A binder that settles on a helical protein surface has to cover exposed hydrocarbon while satisfying the polar groups scattered among it. The site considered here, on the flagellar protein FliS from Actinomycetes, poses that problem with leucine, valine and methionine side chains set among histidines, arginines and a glutamate. The binder is a nanobody, with three binding loops called CDR1, CDR2 and CDR3. Nothing here comes from a binding experiment; every structure and effect is a prediction.

The target sequence is: MSADPRARYLHQRVMTATPGQRVVMLYDRLALDLTRADDALADTVSDVYSAGQHVDHAMQIVAELAGSLRHERGGPADNLASIYYYLLGELTAVRGGATARLAGARDIVGTLRDAWSTAVTSTMAPAAAGAWVG

The starting nanobody is: QVQLVESGGGSVQPGESLRLSCQASGRSSFFLNMAWYRQAPGKQRELVARINLLGSTEYGDSAWGRFTISRDNTRNTVYLQMTSLNVEDTAVYYCNGISLESILTGPSDGYWGRGTQVTVSS

The predicted pose of the binder on its target:
């Protein structure tokens, strides 16, 4: 039995990532989950079971993102927490059959993902200038 | 493989303190959230405390005001400082960690330690 090459690659990515890159990894997987859910629902034979599993995993990721926020009253974390709770509500509705809401949830996730990816790329170039805590 | 290993359990008298530790063994991993749960005989496992990567904490009803969770991210270690212990705190205490690797691969309860016994008796 050989080591799973995908698991080894993921481990190396996680261990070499900055804190911001790790957040982007979560958003990347969240966006992938919602794309897979949409694809499963759009198939000629709609696969509601497979779509539900993808939505469930997406909801777990959103919950972990929400739980990772530093909660300061009135700070940026309050606004982001509200977005995560809204996403959880929309994804719960998708699980209950309101599949039209999936598109809106994907748009929000994509916007957040792009914003985080851009911020991470912009701040990585001057490594000597940044002091991040992981 | 990664394994969470608890330590610091034991027998104490009511009113005394204990400090539990939980450390990952094996290859390194990044944990988003780490938590302590406990299970007394005949009861369901319950959350005691949770701490995220940034140090934000959540406490179960049984722990408020008496227990403090903390973590050392450089040593991949989480602690539970327990004070004012009473007989109802007698349980096996379990460490749990949800790693970035585990959640990126699919739904996961994360990693669980084998537990450490805490016994409070006079």
């Amino acid at each position: 039995m050989s080591a799973d090459p995908r698991a080894r690659y993921l481990h190396q990515r996680v261990m070499t990532a900055t804190p911001g890159q790790r957040v982007v990894m979560l958003y990347d997987r969240l966006a992938l989950d919602l794309t897979r859910a949409d694809d499963a629902l759009a198939d000629t034979v709609s696969d509601v079971y497979s779509a539900g599993q993808h939505v469930d995993h997406a909801m777990q990721i959103v919950a972990e993102l929400a739980g990772s926020l530093r909660h300061e009253r009135g700070g940026p974390a309050d606004n982001l927490a509200s977005i995560y709770y809204y996403l959880l509500g929309e994804l719960t509705a998708v699980r209950g059959g309101a599949t039209a809401r999936l598109a809106g949830a994907r748009d929000i996730v994509g916007t957040l993902r792009d914003a985080w990816s851009t911020a991470v790329t912009s701040t990585m170039a001057p490594a000597a200038a940044g002091a991040w805590v992981g | 493989q990664v394994q969470l290993v608890e330590s610091g359990g034991g027998s104490v008298q009511p009113g005394e303190s204990l400090r539990l530790s939980c450390q990952a063994s094996g290859r390194s991993s990044f944990f988003l959230n780490m938590a302590w749960y406990r299970q007394a005989p005949g009861k369901q496992r319950e959350l005691v405390a949770r701490i995220n990567l940034l140090g934000s904490t959540e406490y179960g009803d049984s722990a408020w005001g008496r227990f403090t969770i903390s973590r050392d991210n450089t040593r991949n270690t989480v602690y539970l400082q327990m004070t004012s212990l009473n007989v109802e705190d007698t349980a096996v205490y379990y460490c749990n960690g949800i790693s970035l690797e585990s959640i990126l691969t699919g739904p996961s309860d994360g990693y669980w330690g084998r537990g450490t016994q805490v016994t409070v008796s006079s």

Numbering is sequential along each chain, not by an antibody scheme. At the start, CDR1 reaches the target's His11, Arg22 and Glu64, CDR2 lies by its Gly67 and Ser68, and CDR3 spans helical surface from its Leu10 to its Glu64. Each step alters the nanobody and is compared with the running best, initially this design.

The first step, p.Leu53Thr + p.Ile103Tyr + p.Leu104Ile, is predicted to bind much worse. Originally, Leu53 of CDR2 rests on the target's Gly134, while in CDR3 Ile103 lies against the target's Gln60, Ile61 and Glu64, and Leu104 covers its Leu10, Met25 and Leu26. The variant cannot be placed reliably. Reshaping neighboring hydrophobic side chains may spoil the fit, but no substitution can be singled out.

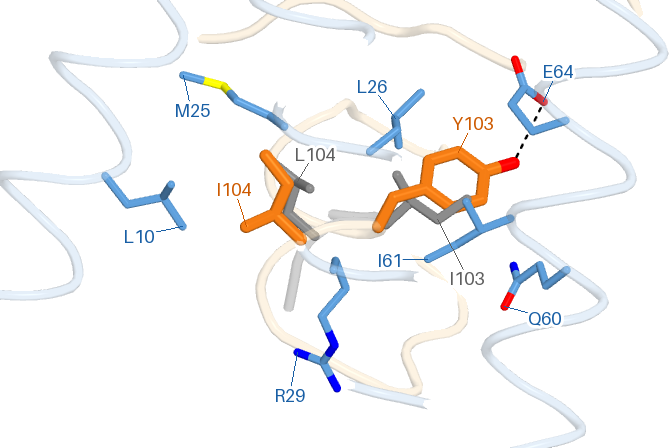
Binder p.Ile103Tyr + p.Leu104Ile near target Leu26, Ile61 and Glu64, with old side chains gray, new ones orange and target residues blue. Throughout, dashed lines are the polar contacts of just the one model drawn; a bond that most other predictions lack is treated as absent in the text.

With p.Ile98Leu + p.Ile103Phe + p.Pro107Asn, all in CDR3, predicted binding is essentially unchanged. Phe103 keeps the isoleucine's contacts and also reaches the target's Leu26, but Leu98 and Asn107 only graze the target's Glu64 and His57, which their predecessors lay against. Binder Gly106 also loses its backbone hydrogen bond to His57. Gains and losses may cancel, and the starting design stays.

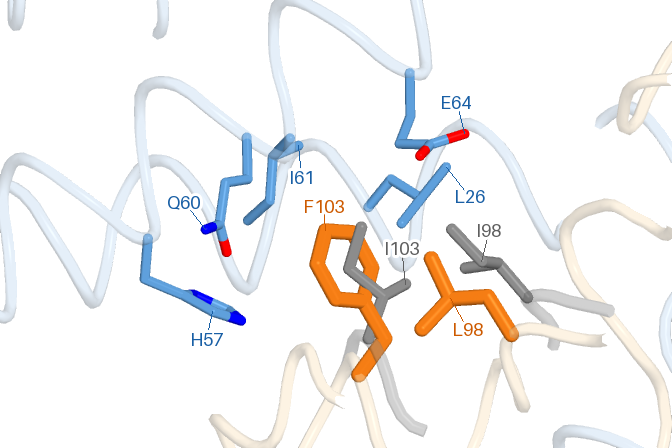
Binder p.Ile103Phe + p.Ile98Leu beside target Leu26, His57, Ile61 and Glu64.

The substitution p.Glu101Tyr is expected to hurt badly. Glu101 of CDR3 hydrogen-bonds to the target's His11 and lies against its Val14. Tyrosine replaces a carboxylate suited to pairing with histidine by a bulky neutral ring, which may be why no dependable complex emerges.

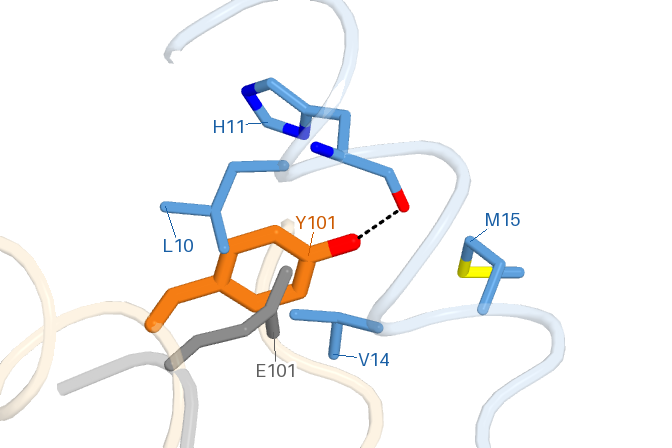
Binder p.Glu101Tyr beside target His11 and Val14.

Next, p.Gly106Glu is predicted to bind worse. Gly106 of CDR3 hydrogen-bonds through its backbone to the target's His57, and the variant's position is uncertain. Glycine allows close approaches and backbone angles that glutamate may not.

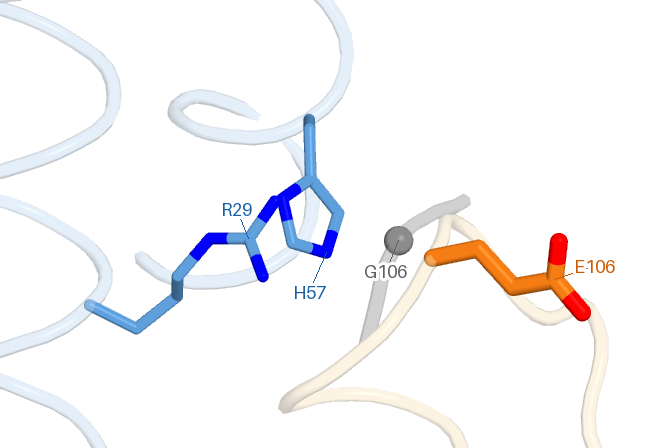
Binder p.Gly106Glu near target Arg29 and His57.

In CDR1, p.Arg27Gln leaves predicted binding about level. Arginine lies against the target's His11; glutamine does so too and adds a hydrogen bond. The positive charge seems dispensable, but the new bond brings no evident gain, so Arg27 remains.

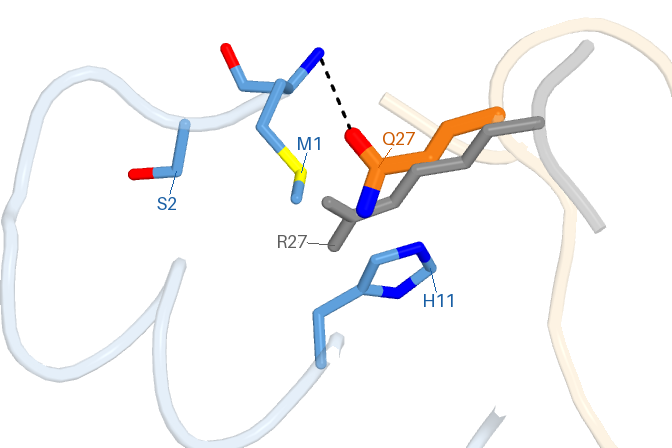
Binder p.Arg27Gln beside target His11.

The step p.Leu100Phe is expected to hurt. Leu100 of CDR3 nestles among the target's Val14, Arg22 and Leu26, whereas the phenylalanine variant finds no reliable placement. Both side chains are hydrophobic, so the likely difficulty is the ring's size and shape.

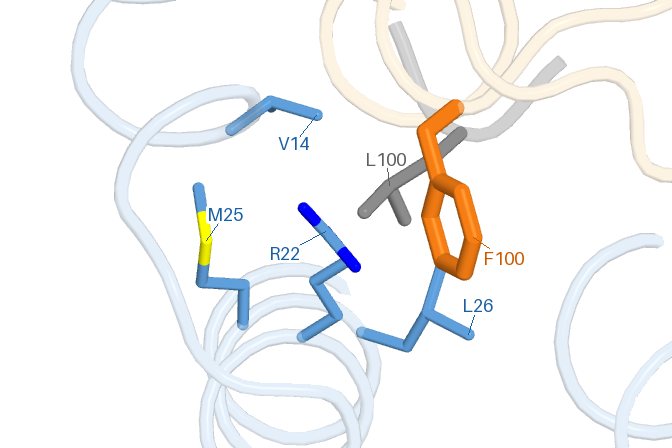
Binder p.Leu100Phe among target Val14, Arg22 and Leu26.

A design carrying p.Glu101Arg is predicted to bind far worse. Arginine reverses the charge and cannot accept a hydrogen bond from the target's His11 as glutamate can. As with tyrosine, the binding arrangement becomes uncertain, suggesting that this position needs the carboxylate, a smaller side chain, or both.

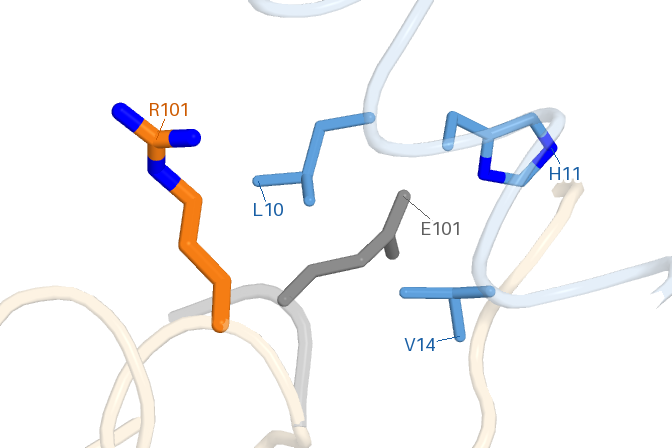
Binder p.Glu101Arg, laid onto the earlier design's pose, near target Leu10, His11 and Val14.

In CDR2, p.Leu54Tyr is expected to help. Leucine only brushes the target's Ser68, while tyrosine lies against Val133 and Gly134 at the end of the target chain. The longer, flatter side chain probably covers surface that leucine leaves unused. This design becomes the running best.

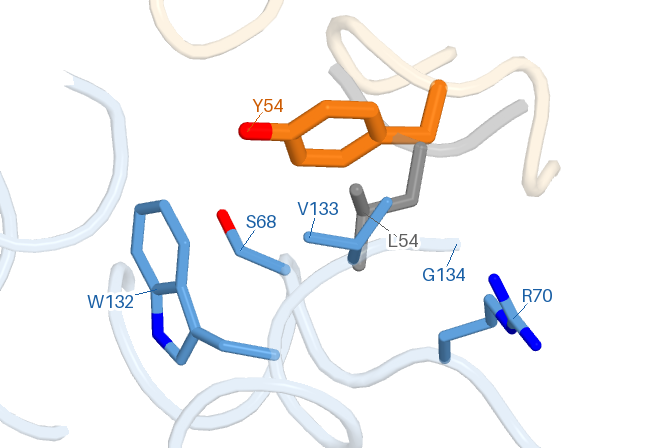
Binder p.Leu54Tyr near target Ser68, Val133 and Gly134.

The combination p.Ser28Gly + p.Ser56Gly + p.Gly106Glu is predicted to bind much worse. Ser28 of CDR1 skims the target's His11 and Met15, Ser56 of CDR2 skims its Leu69, and Gly106 bonds to its His57. The variant has no trustworthy placement. Glu106 is already unfavorable alone, and the new glycines may loosen their loops, though their share is unknown.

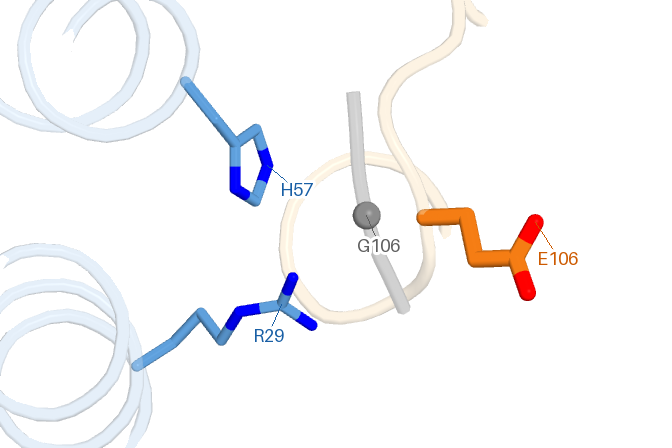
Binder p.Gly106Glu near target Arg29 and His57.

With p.Asn52Gln, the nanobody is predicted to bind far better. Asn52 of CDR2 hydrogen-bonds to the backbone of the target's Gly67; glutamine, one methylene longer, rests against that residue instead. Elsewhere, binder Leu32 meets the target's Glu64, and binder Thr105 gains a backbone hydrogen bond to its Arg29. The local exchange hardly explains so large a gain, which may reflect a better seating of the whole nanobody. Gln52 joins the running best.

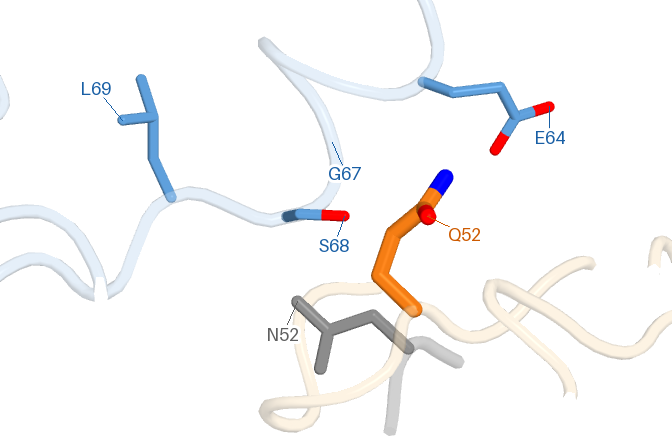
Binder p.Asn52Gln beside target Gly67 and Ser68.

The step p.Tyr59Trp + p.Ile103Val + p.Leu104Ile is expected to help. Position 59 of CDR2 makes no lasting target contact before or after. The smaller Val103 keeps the backbone bond to the target's His57 and the contact with its Ile61, but lets go of its Gln60 and Glu64. Ile104 retains the target's Met25 and Leu26 and now lies along its Arg29 as well as bonding to it, while binder Glu101 gains contact with the target's Val14. CDR3 may sit more snugly, but credit belongs to the group, and all three are carried forward. Ile104, also present in the first step, is evidently acceptable in this setting.

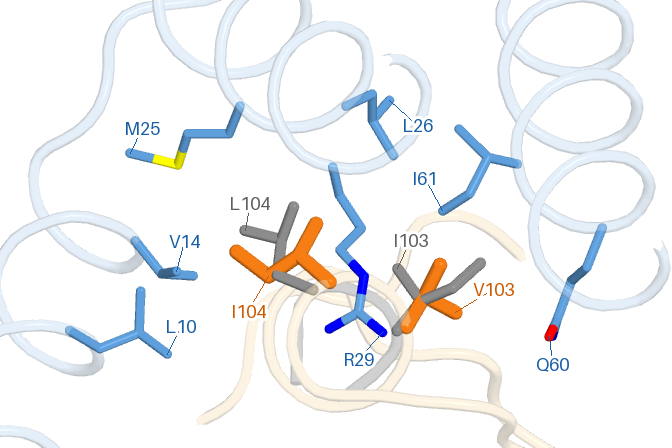
Binder p.Leu104Ile + p.Ile103Val near target Met25, Leu26, Arg29 and Ile61.

The substitution p.Phe30Gln is expected to hurt severely. Phe30 of CDR1 lies against the target's Arg22, whose flat, charged end and hydrocarbon stem both suit an aromatic ring. Glutamine holds no lasting contact. Binder Arg27 also loses the target's His11, to which it is hydrogen-bonded in the running best, so the ring may help position the whole loop.

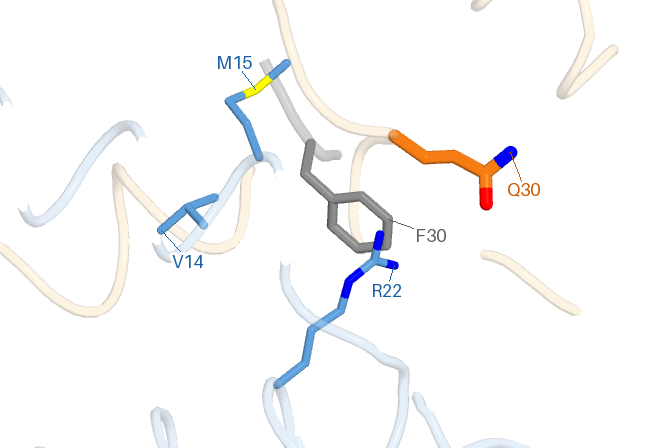
Binder p.Phe30Gln near target Val14, Met15 and Arg22.

The design with p.Arg27Tyr + p.Ser28Thr + p.Tyr54His is predicted to bind worse. Tyr27 preserves arginine's interactions with the target's His11, and Thr28 adds a backbone hydrogen bond to it. Tyr54 has by now settled against the target's Arg70 and Val133; His54 keeps Val133 but trades Arg70 for the target's Ser68 and a bond to its Leu69 backbone. Losing the ring's contact with arginine could matter, but the contacts do not clearly explain the decline.

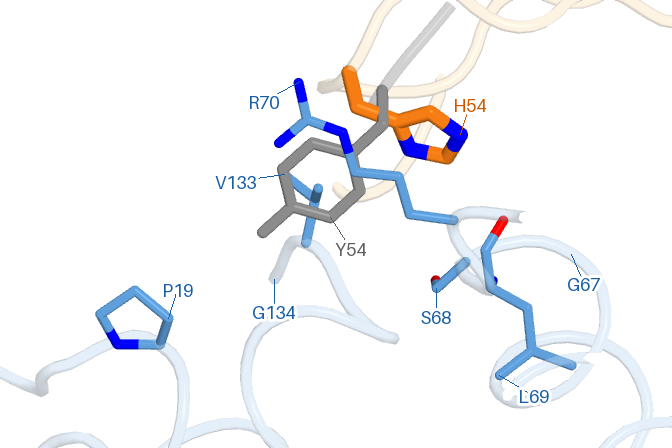
Binder p.Tyr54His near target Ser68, Leu69, Arg70 and Val133.

Together, p.Arg27His + p.Phe30Gln + p.Ile104Gln are predicted to bind far worse, and no dependable complex forms in the model. The substitutions alter the partners of the target's His11 and Arg22 and put a polar amide where isoleucine covered its Met25 and Leu26. Gln30 is very unfavorable alone, so the cost of the others is unresolved.

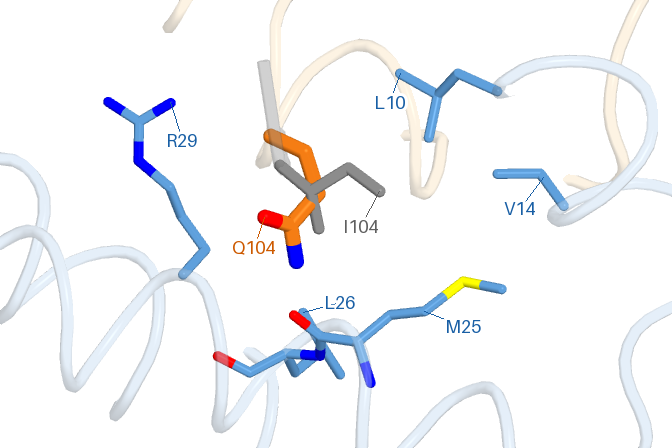
Binder p.Ile104Gln, laid onto the earlier design's pose, near target Met25, Leu26 and Arg29.

In CDR1, p.Ser29Met is expected to hurt greatly. Serine makes only glancing contact with the target's Met15, yet the methionine variant cannot be placed with confidence. That faint contact does not explain the loss; a long side chain may crowd the site or distort the loop.

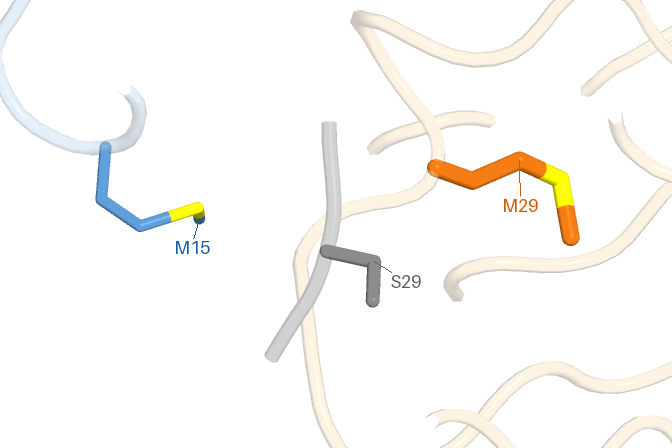
Binder p.Ser29Met, laid onto the earlier design's pose, near target Met15.

The step p.Arg27Lys + p.Asn33Val + p.Val103Arg is predicted to bind much worse, again with an uncertain placement. Lysine alters a partner of the target's His11, valine removes the CDR1 amide that hydrogen-bonds to its Glu64, and arginine brings charge against its hydrophobic Ile61. Any of these could contribute.

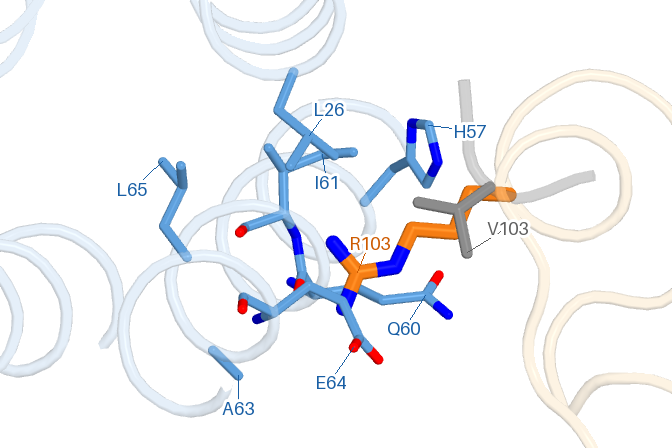
Binder p.Val103Arg, laid onto the earlier design's pose, near target His57, Ile61 and Glu64.

The best design overall carries p.Asn52Gln + p.Leu54Tyr + p.Tyr59Trp + p.Ile103Val + p.Leu104Ile. It is predicted to bind far better than the start, with a confidently modelled interface.

Its sequence is: QVQLVESGGGSVQPGESLRLSCQASGRSSFFLNMAWYRQAPGKQRELVARIQLYGSTEWGDSAWGRFTISRDNTRNTVYLQMTSLNVEDTAVYYCNGISLESVITGPSDGYWGRGTQVTVSS

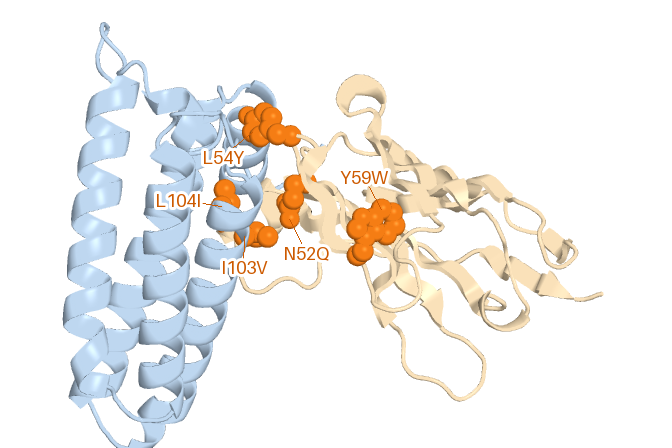
The whole final complex, with the target pale blue, the binder pale orange and side chains that differ from the start as orange spheres.

For this target, the predictions favor a CDR3 with aliphatic side chains at 100, 103 and 104, covering the target's Val14, Met25, Leu26 and Ile61, although phenylalanine appears tolerable at 103. They favor Glu101 facing the target's His11, and Gly106 within a stretch whose backbone bonds to the target's Arg29, His57 and Gln60. In CDR1, they favor aromatic Phe30 against the target's Arg22 and small Ser29; Asn33 supplies a bond to the target's Glu64, though it is never tested alone, and position 27 accepts glutamine as well as arginine. In CDR2, they favor Gln52 beside the target's Gly67 and Tyr54 against its Arg70 and Val133. They argue against added bulk at 29, 100 and 106, against trading the ring at 30 for an amide, and against replacing the carboxylate at 101 with a larger neutral or positive group.